User: The target is a RidA family protein: MITRYGSGARMSLAVSYRGLFETAGIVAEDLQQDVQGQLRQALSVIDGLMVQANVGKAQLTRVQMWLADYRHFDLVNEVYDAWLQGCAKPVRACVGADLGAGYLVEVQVFAVCTGCPDSL

The starting nanobody, numbered sequentially along its chain like the target, is: QVKLQQSGGGLVQPGGSLRLSCAASESTFNINSKGWYRQAPGNQRELVATIIGLGYKFYADSVKGRFTISRDNAKNTVYLQMNNLEPGDTAVYYCNLGGFDDGNEPYEYWGQGTQVTVSS

This is the structural model for those sequences.
């Protein structure tokens, strides 16, 4: 059974199945923010999805990040490191990409979810 | 620490409307998920509507087009506007706020519950 979180007309923001949890690529809603502000917003959405799925940050296995401008790498790391402070770190890829107008950062996460709703 | 006070339920005829309110005792800036759940006698608690991040809103299929979730951050309050109510909407409605503490464990706060009864 697949549990869906934040289902819309085109996609879900997250799914869980067979003890696995994953999100869509998540971006900020307020694009007037700088890259760190946009990242905090994207991570706040991811936190909400993880809470709904009962997934702790120590259960993260992979984080994928896309930056519109790779020169922001160190600024992004400041926010990212604080977000995961005190927990075991997932694998990560952080690369440059064309994200479209106004988007500075996009994040996708993956986790093990032993506390997810039972598929039966 | 955070306490949730619900109001706005009651008895209504089919086709009627009710607005539920849920006021938090403190600022909800670190709350990443806001939602409404309901539980009818003999059933499991089910998600009705949720706000994630700054404004992503999601609804159970059974209430789409009839219910609207909203928030007023200045009042630390979450609302559920319920229109065109049906007998199947009869349940105790609970508000739920969730996030992460300074560590990496999810937490949730639940309201006391508000009875909604739609009588034929």
């Amino acid at each position: 059974m697949i549990t869906r979180y934040g289902s819309g007309a085109r996609m879900s923001l997250a799914v869980s199945y067979r003890g696995l949890f994953e999100t869509a690529g998540i971006v900020a809603e307020d694009l007037q923010q700088d890259v760190q502000g946009q990242l905090r917003q994207a991570l706040s959405v991811i936190d909400g999805l993880m809470v709904q799925a009962n997934v702790g940050k120590a259960q993260l296995t992979r984080v994928q990040m896309w930056l519109a401008d790779y020169r922001h790498f160190d600024l992004v790391n400041e926010v990212y490191d604080a977000w995961l402070q005190g927990c075991a770190k997932p694998v990560r890829a952080c690369v440059g990409a064309d994200l479209g107008a106004g988007y500075l950062v996009e994040v996708q996460v993956f986790a093990v979810c032993t506390g997810c709703p039972d598929s039966l | 620490q955070v306490k949730l006070q619900q109001s706005g339920g009651g008895l209504v005829q089919p086709g009627g409307s009710l607005r539920l309110s849920c006021a938090a005792s403190e600022s909800t800036f670190n709350i990443n998920s806001k939602g409404w759940y309901r539980q009818a006698p003999g059933n499991q608690r089910e998600l009705v509507a949720t706000i994630i991040g700054l404004g992503y809103k999601f609804y159970a299929d059974s209430v789409k087009g009839r219910f609207t979730i909203s928030r007023d951050n200045a009042k630390n309050t979450v609302y559920l506007q319920m229109n065109n109510l049906e007998p199947g909407d009869t349940a105790v409605y609970y508000c739920n706020l969730g996030g992460f503490d300074d560590g990496n464990e999810p937490y949730e706060y639940w309201g006391q519950g508000t009875q909604v009864t739609v009588s034929s």

The structures and binding outcomes here are all predictions, with no experimental measurements behind them.

What does N32T/N104H/P106Y do to the nanobody?

Advisor: Binder Asn32 hydrogen-bonds to target Ser44 and touches Asp47. Binder Asn104 pairs backbones with target Lys57 and touches Cys87, while binder Pro106 rests on target Val51. The design is predicted to weaken binding, so the starting sequence remains the current lead. No reliable pose emerges to explain why.

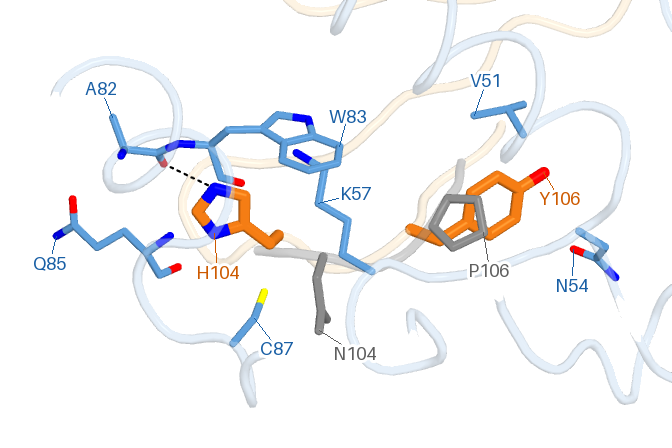
N104H/P106Y near target Val51, Lys57 and Cys87, with old side chains gray, new ones orange and target residues blue. Here and below, any dashes link polar atoms that lie close in one sampled model; the discussion ignores those that don't recur across predictions.

User: What about N104G alone?

Advisor: Besides its backbone hydrogen bond, binder Asn104 lies against target Lys57 and Cys87. The mutation is computed to be favorable and is carried forward. Glycine keeps the bond, although that packing disappears, as does binder Pro106's contact with target Val51. Its flexibility may let the CDR3 loop form the bond with less strain.

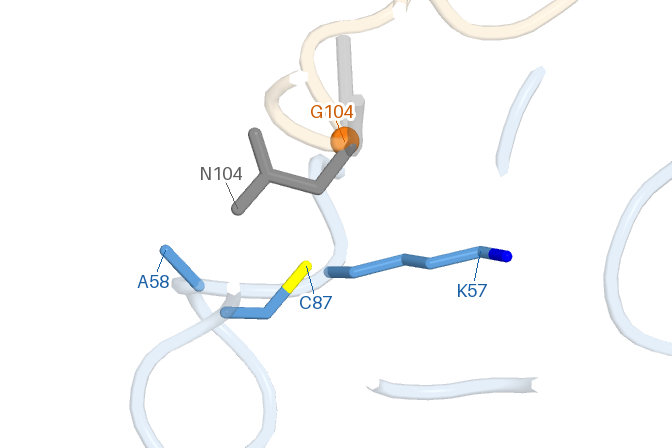
N104G beside target Lys57, Ala58 and Cys87.

User: How does I52H/Y56S fare?

Advisor: In the binder's CDR2, Ile52 covers target Val45, Gly48 and Leu49, and Tyr56 meets target Leu13, Glu29 and Val45. The predicted effect is strongly negative, with no dependable placement of the nanobody. Losing hydrophobic coverage is a plausible cause, though either mutation could be responsible.

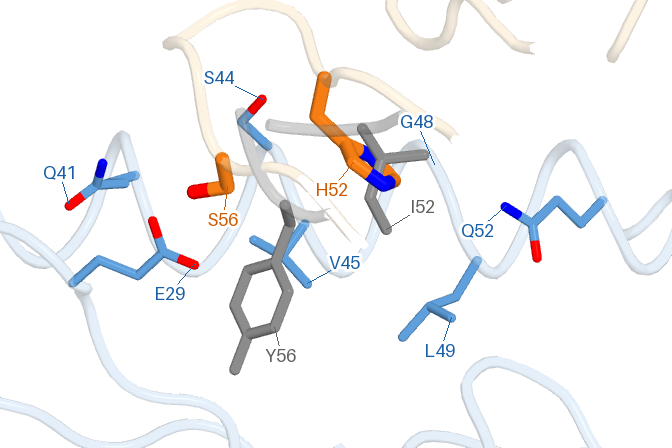
I52H/Y56S near target Glu29, Val45, Gly48 and Leu49.

User: And G98T/F100S?

Advisor: Binder Gly98 grazes target Val51, while binder Phe100 nestles among target Asp47, Met50, Val51, Gly56 and Lys57. This design is predicted to be severely damaging, and its pose is uncertain. Serine probably cannot fill the ring's space, and threonine may add crowding.

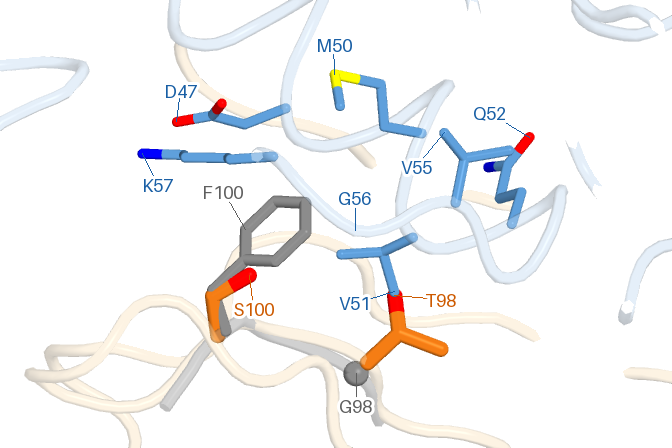
G98T/F100S overlaid on the current lead's pose, near target Met50, Val51 and Gln52.

User: What happens with F100E?

Advisor: This replaces only the binder's ring beside target Met50, Val51 and Asp47. It is computed to be highly unfavorable, and no trustworthy pose results. Glutamate likely pays a price for burying its charge against nonpolar side chains, close to an acidic one.

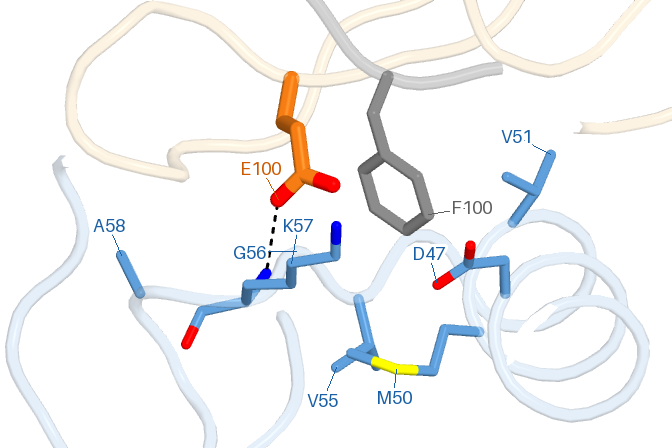
F100E among target Asp47, Met50, Val51 and Lys57.

User: What is predicted for Y56E/G104P?

Advisor: Binder Tyr56 contacts target Leu13, Glu29 and Val45, and binder Gly104 bonds to the backbone of target Lys57. The pair is predicted to weaken binding greatly, leaving the geometry unresolved. Glutamate may repel target Glu29, while proline, rigid and lacking an amide hydrogen, may disrupt the backbone pairing.

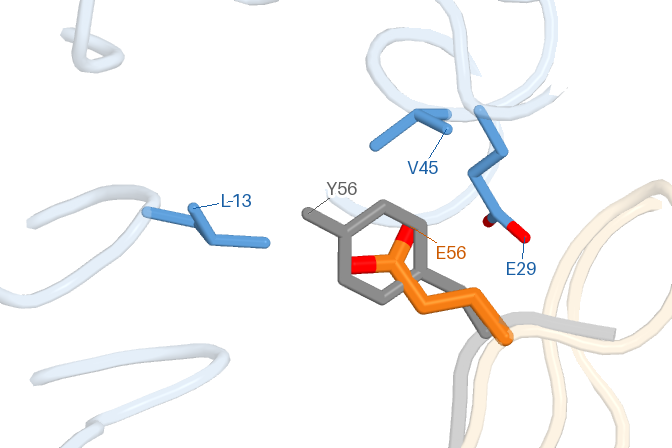
Y56E overlaid on the current lead's pose, with target Leu13, Glu29 and Val45.

User: How about N32K/Y56R?

Advisor: In the current lead, Asn32 touches target Asp47, and Tyr56 lies across target Leu13, Glu29 and Val45. The design is predicted to strengthen binding and becomes the current lead. Binder Lys32 forms a salt bridge with target Asp47 and reaches Val51. Binder Arg56 retains target Leu13 and Glu29 but loses Val45. Positive charges plausibly suit these acidic neighbors, though their contributions cannot be separated.

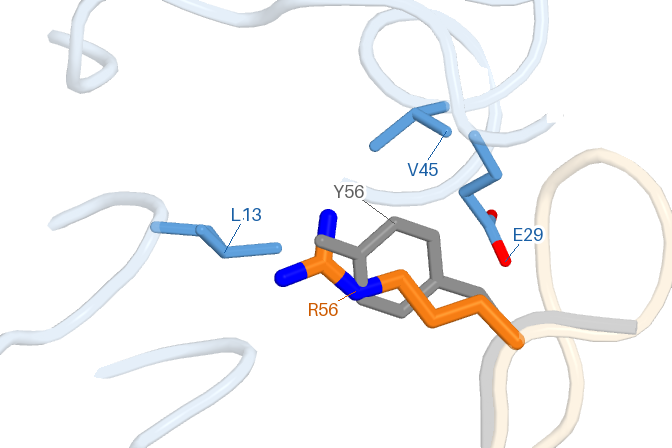
Y56R beside target Leu13, Glu29 and Val45.

User: What does S33V/G55S/E108Q do?

Advisor: Binder Ser33 hydrogen-bonds to target Gln52, whereas binder Gly55 and Glu108 make no lasting contact. The predicted effect is positive, and all three mutations join the current lead. Binder Val33 fits against target Gly48, Val51 and Gln52, binder Ser55 bonds to target Glu29 through both backbone and side chain, and binder Gln108 bonds to target Val51's backbone.

Nearby, binder Ile52 and Arg56 gain contact with target Val45, and Arg56's backbone bonds to target Glu29, while binder Lys32 leaves target Val51. Both the packing and the hydrogen bonds may contribute.

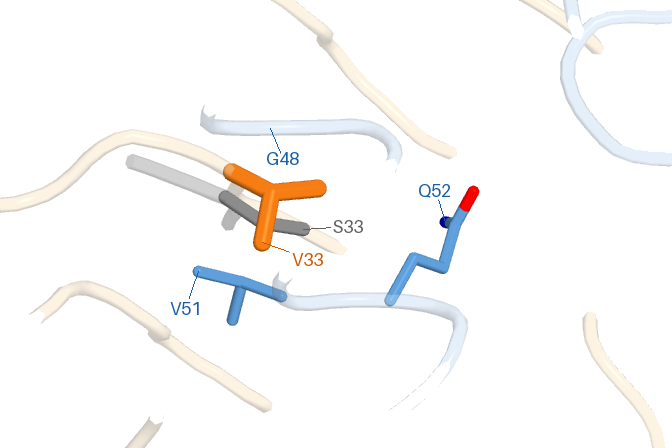
S33V beside target Gly48, Val51 and Gln52.

User: And I52P/G53R/F100T?

Advisor: Binder Ile52 lies along the target helix from Val45 to Gln52, binder Gly53 skims target Glu29, Ser44 and Val45, and binder Phe100 covers the patch around target Met50. The combination is computed to be very unfavorable and yields no credible pose. Proline and arginine could distort CDR2, and threonine offers much less surface than phenylalanine.

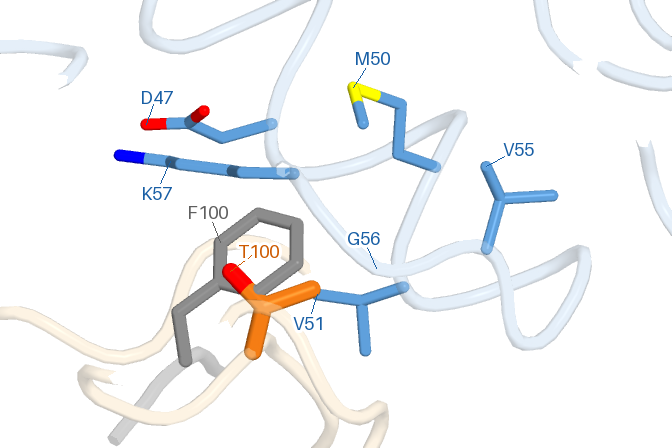
F100T overlaid on the current lead's pose, near target Met50, Val51 and Lys57.

User: How does F100L/G104S/Q108S compare?

Advisor: In the binder's CDR3, Phe100 sits against target Met50 and Val51, while Gly104 and Gln108 bond to the target backbone at Lys57 and Val51. These mutations are predicted to weaken binding sharply. The new contacts are uncertain. Even hydrophobic leucine may be a poor substitute for the ring, but the accompanying changes cloud that reading.

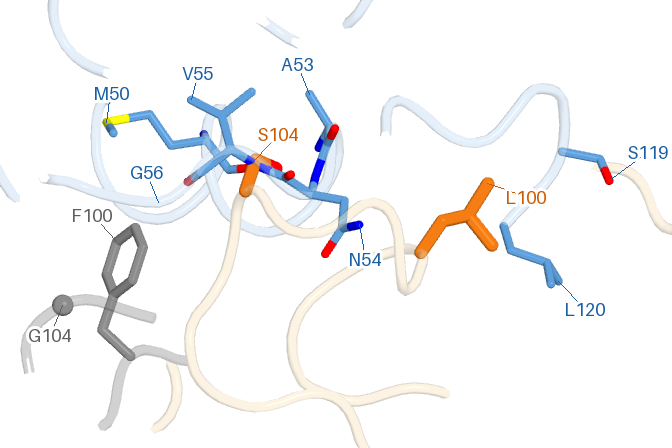
F100L/G104S overlaid on the current lead's pose, near target Met50, Asn54, Val55 and Gly56.

User: What about V33S/S55R/F58D?

Advisor: Binder Val33 touches target Gly48, Val51 and Gln52, binder Ser55 bonds to target Glu29, and binder Phe58 rests on target Gly6, Ser7 and Leu13. The design is predicted to be damaging. Its Ser33 keeps only target Val51, its Arg55 only the backbone bond, and its Asp58 only target Gly6. Binder Ile52 and Arg56 also shed contacts, although Arg56 gains target Leu13. The cost probably reflects several losses together.

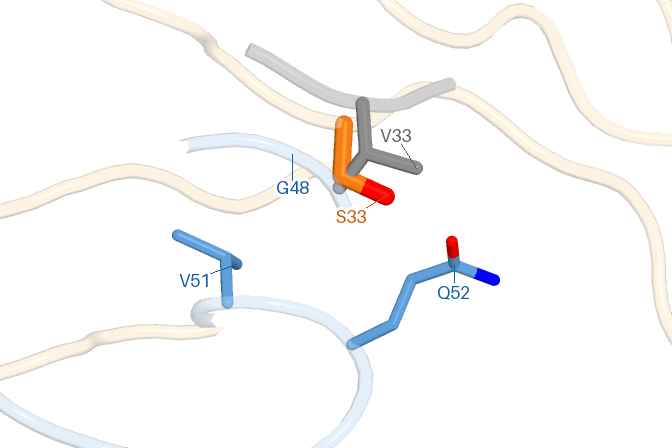
V33S beside target Gly48, Val51 and Gln52.

User: What comes of R56S/F58R/G104E?

Advisor: Binder Arg56 bonds to target Val27 and Glu29 and touches Val45. Binder Phe58 covers target Gly6, Ser7 and Leu13, and binder Gly104 pairs with target Lys57. The predicted effect is negative. Yet the new side chains or their backbones still bond to target Glu29, Gly6 and Lys57, respectively, and binder Leu54 gains target Ser44. Losing the arginine's reach to target Val27 and Val45 may outweigh the gains.

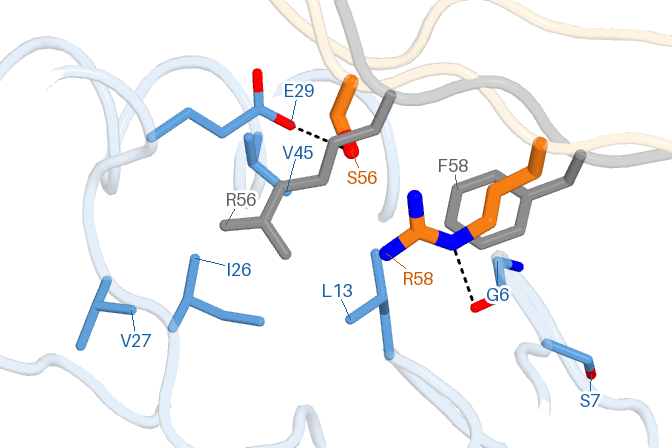
R56S/F58R near target Gly6, Leu13, Val27 and Glu29.

User: And F58I/G99A?

Advisor: Binder Phe58 meets target Gly6, Ser7 and Leu13, while binder Gly99 just brushes target Val51. The pair is predicted to be tolerated, with essentially no change, so the current lead stays. Binder Ile58 touches only target Gly6, and Ala99 remains marginal. Binder Lys32 gains target Val51 as binder Val33 loses target Gly48. The ring's wider coverage at 58 appears dispensable here.

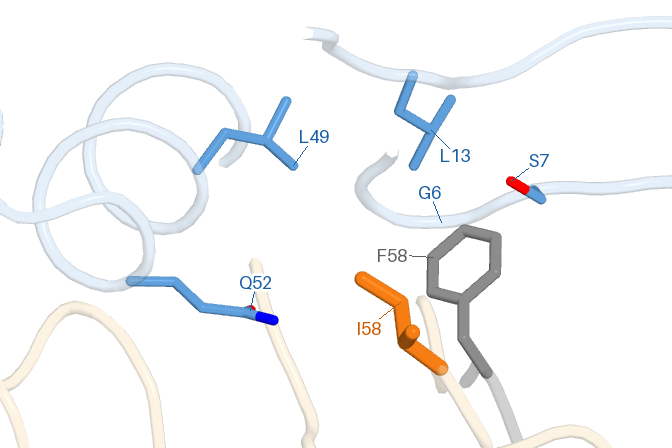
F58I near target Gly6, Ser7 and Leu13.

User: What does S55R/G98F do?

Advisor: Binder Ser55 bonds to target Glu29, and binder Gly98 scarcely reaches target Val51. This design is computed to be strongly unfavorable. Its Arg55 still engages target Glu29, and its Phe98 presses on target Val51 and Gln52. However, binder Thr50 and Gln108 lose their bonds to target Gln52 and Val51, and binder Ile52 leaves target Leu49. The added ring may wedge the helix away.

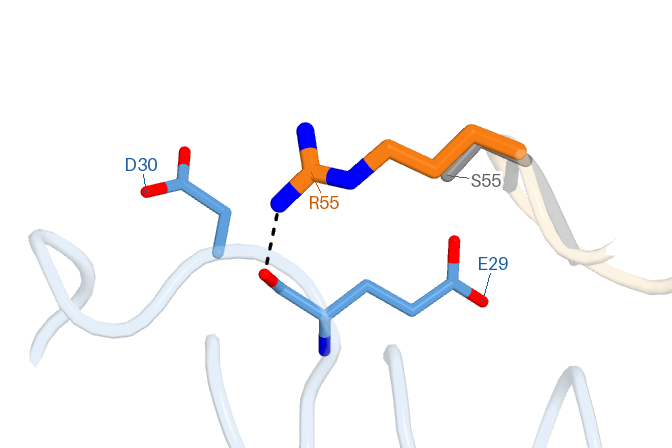
S55R beside target Glu29 and Asp30.

User: How about Q108S alone?

Advisor: Binder Gln108 hydrogen-bonds to the backbone of target Val51. Shortening it is predicted to weaken binding. Serine makes no stable contact, probably because it cannot span the gap.

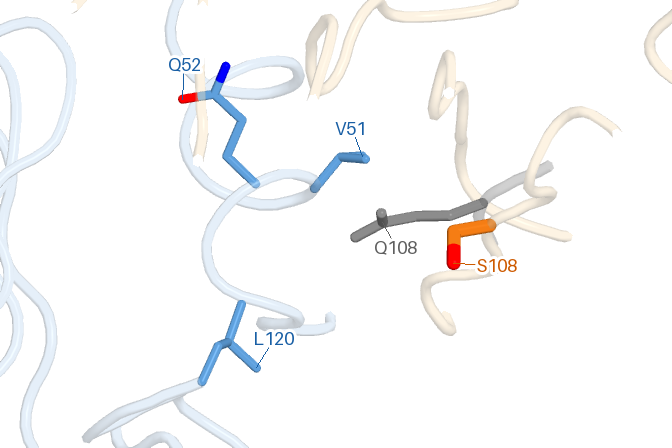
Q108S near target Val51 and Gln52.

User: What happens with K32V/L54M?

Advisor: Binder Lys32 forms a salt bridge with target Asp47, and binder Leu54's backbone bonds to target Glu29. The predicted effect is about neutral, and the current lead is kept. Binder Val32 sits against target Asp47 and Gly48, and binder Met54 against target Gln41. New packing may offset the lost polar interactions.

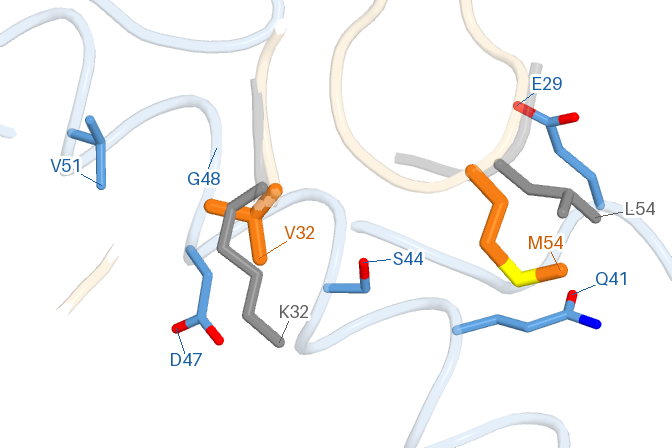
K32V/L54M near target Glu29, Gln41, Asp47 and Gly48.

User: And K32N/F58N?

Advisor: Binder Lys32 pairs with target Asp47, and binder Phe58 lies over target Gly6, Ser7 and Leu13. Together the mutations are predicted to be highly damaging. Binder Asn32 touches target Asp47 without a salt bridge, binder Asn58 retains only target Gly6, and binder Thr50 loses its bond to target Gln52. Since valine and isoleucine are tolerated at these positions, asparagine may lack the nonpolar surface to compensate.

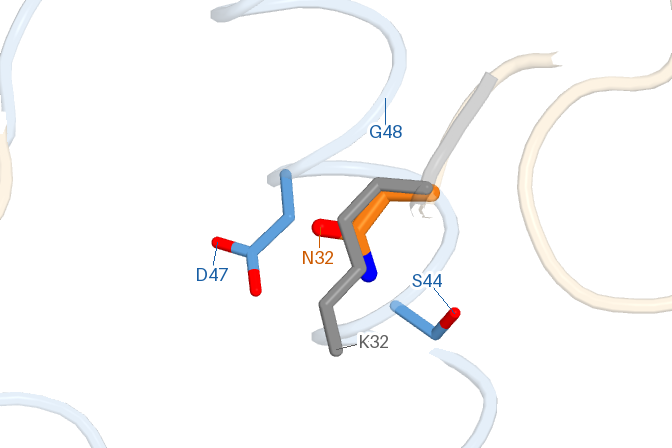
K32N beside target Ser44, Asp47 and Gly48.

User: Which design comes out best, and what does this target want from a binder?

Advisor: The best carries N32K/S33V/G55S/Y56R/N104G/E108Q, a set predicted to strengthen binding greatly over the start, with a confidently modelled interface: QVKLQQSGGGLVQPGGSLRLSCAASESTFNIKVKGWYRQAPGNQRELVATIIGLSRKFYADSVKGRFTISRDNAKNTVYLQMNNLEPGDTAVYYCNLGGFDDGGEPYQYWGQGTQVTVSS

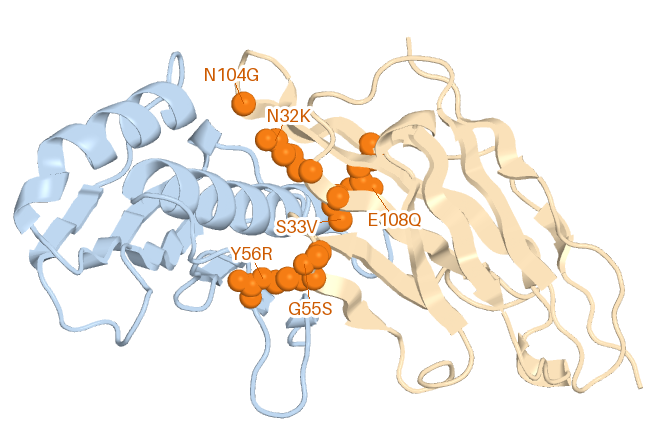
The whole complex, with the target pale blue, the binder pale orange and side chains changed from the start as orange spheres.

The predictions favor hydrophobic coverage of the target helix from Val45 to Gln52 by binder Val33, Ile52 and Phe100. Every design replacing that phenylalanine fares much worse, though only glutamate is examined alone.

Around this core, they favor well-placed hydrogen bonds: binder Gln108 reaching target Val51's backbone, binder Thr50 meeting target Gln52, and binder Leu54, Ser55 and Arg56 surrounding target Glu29. Glycine suits binder position 104, against target Lys57's backbone. There appears to be more latitude at binder 32, for lysine or valine, and at 58, for phenylalanine or isoleucine.

The predictions argue against an acid at binder 100 and a short side chain at 108. Less certainly, because the mutations come in groups, they also discourage bulk at binder 98, polar residues at 58, serine or glutamate at 56, and proline at 52 or 104.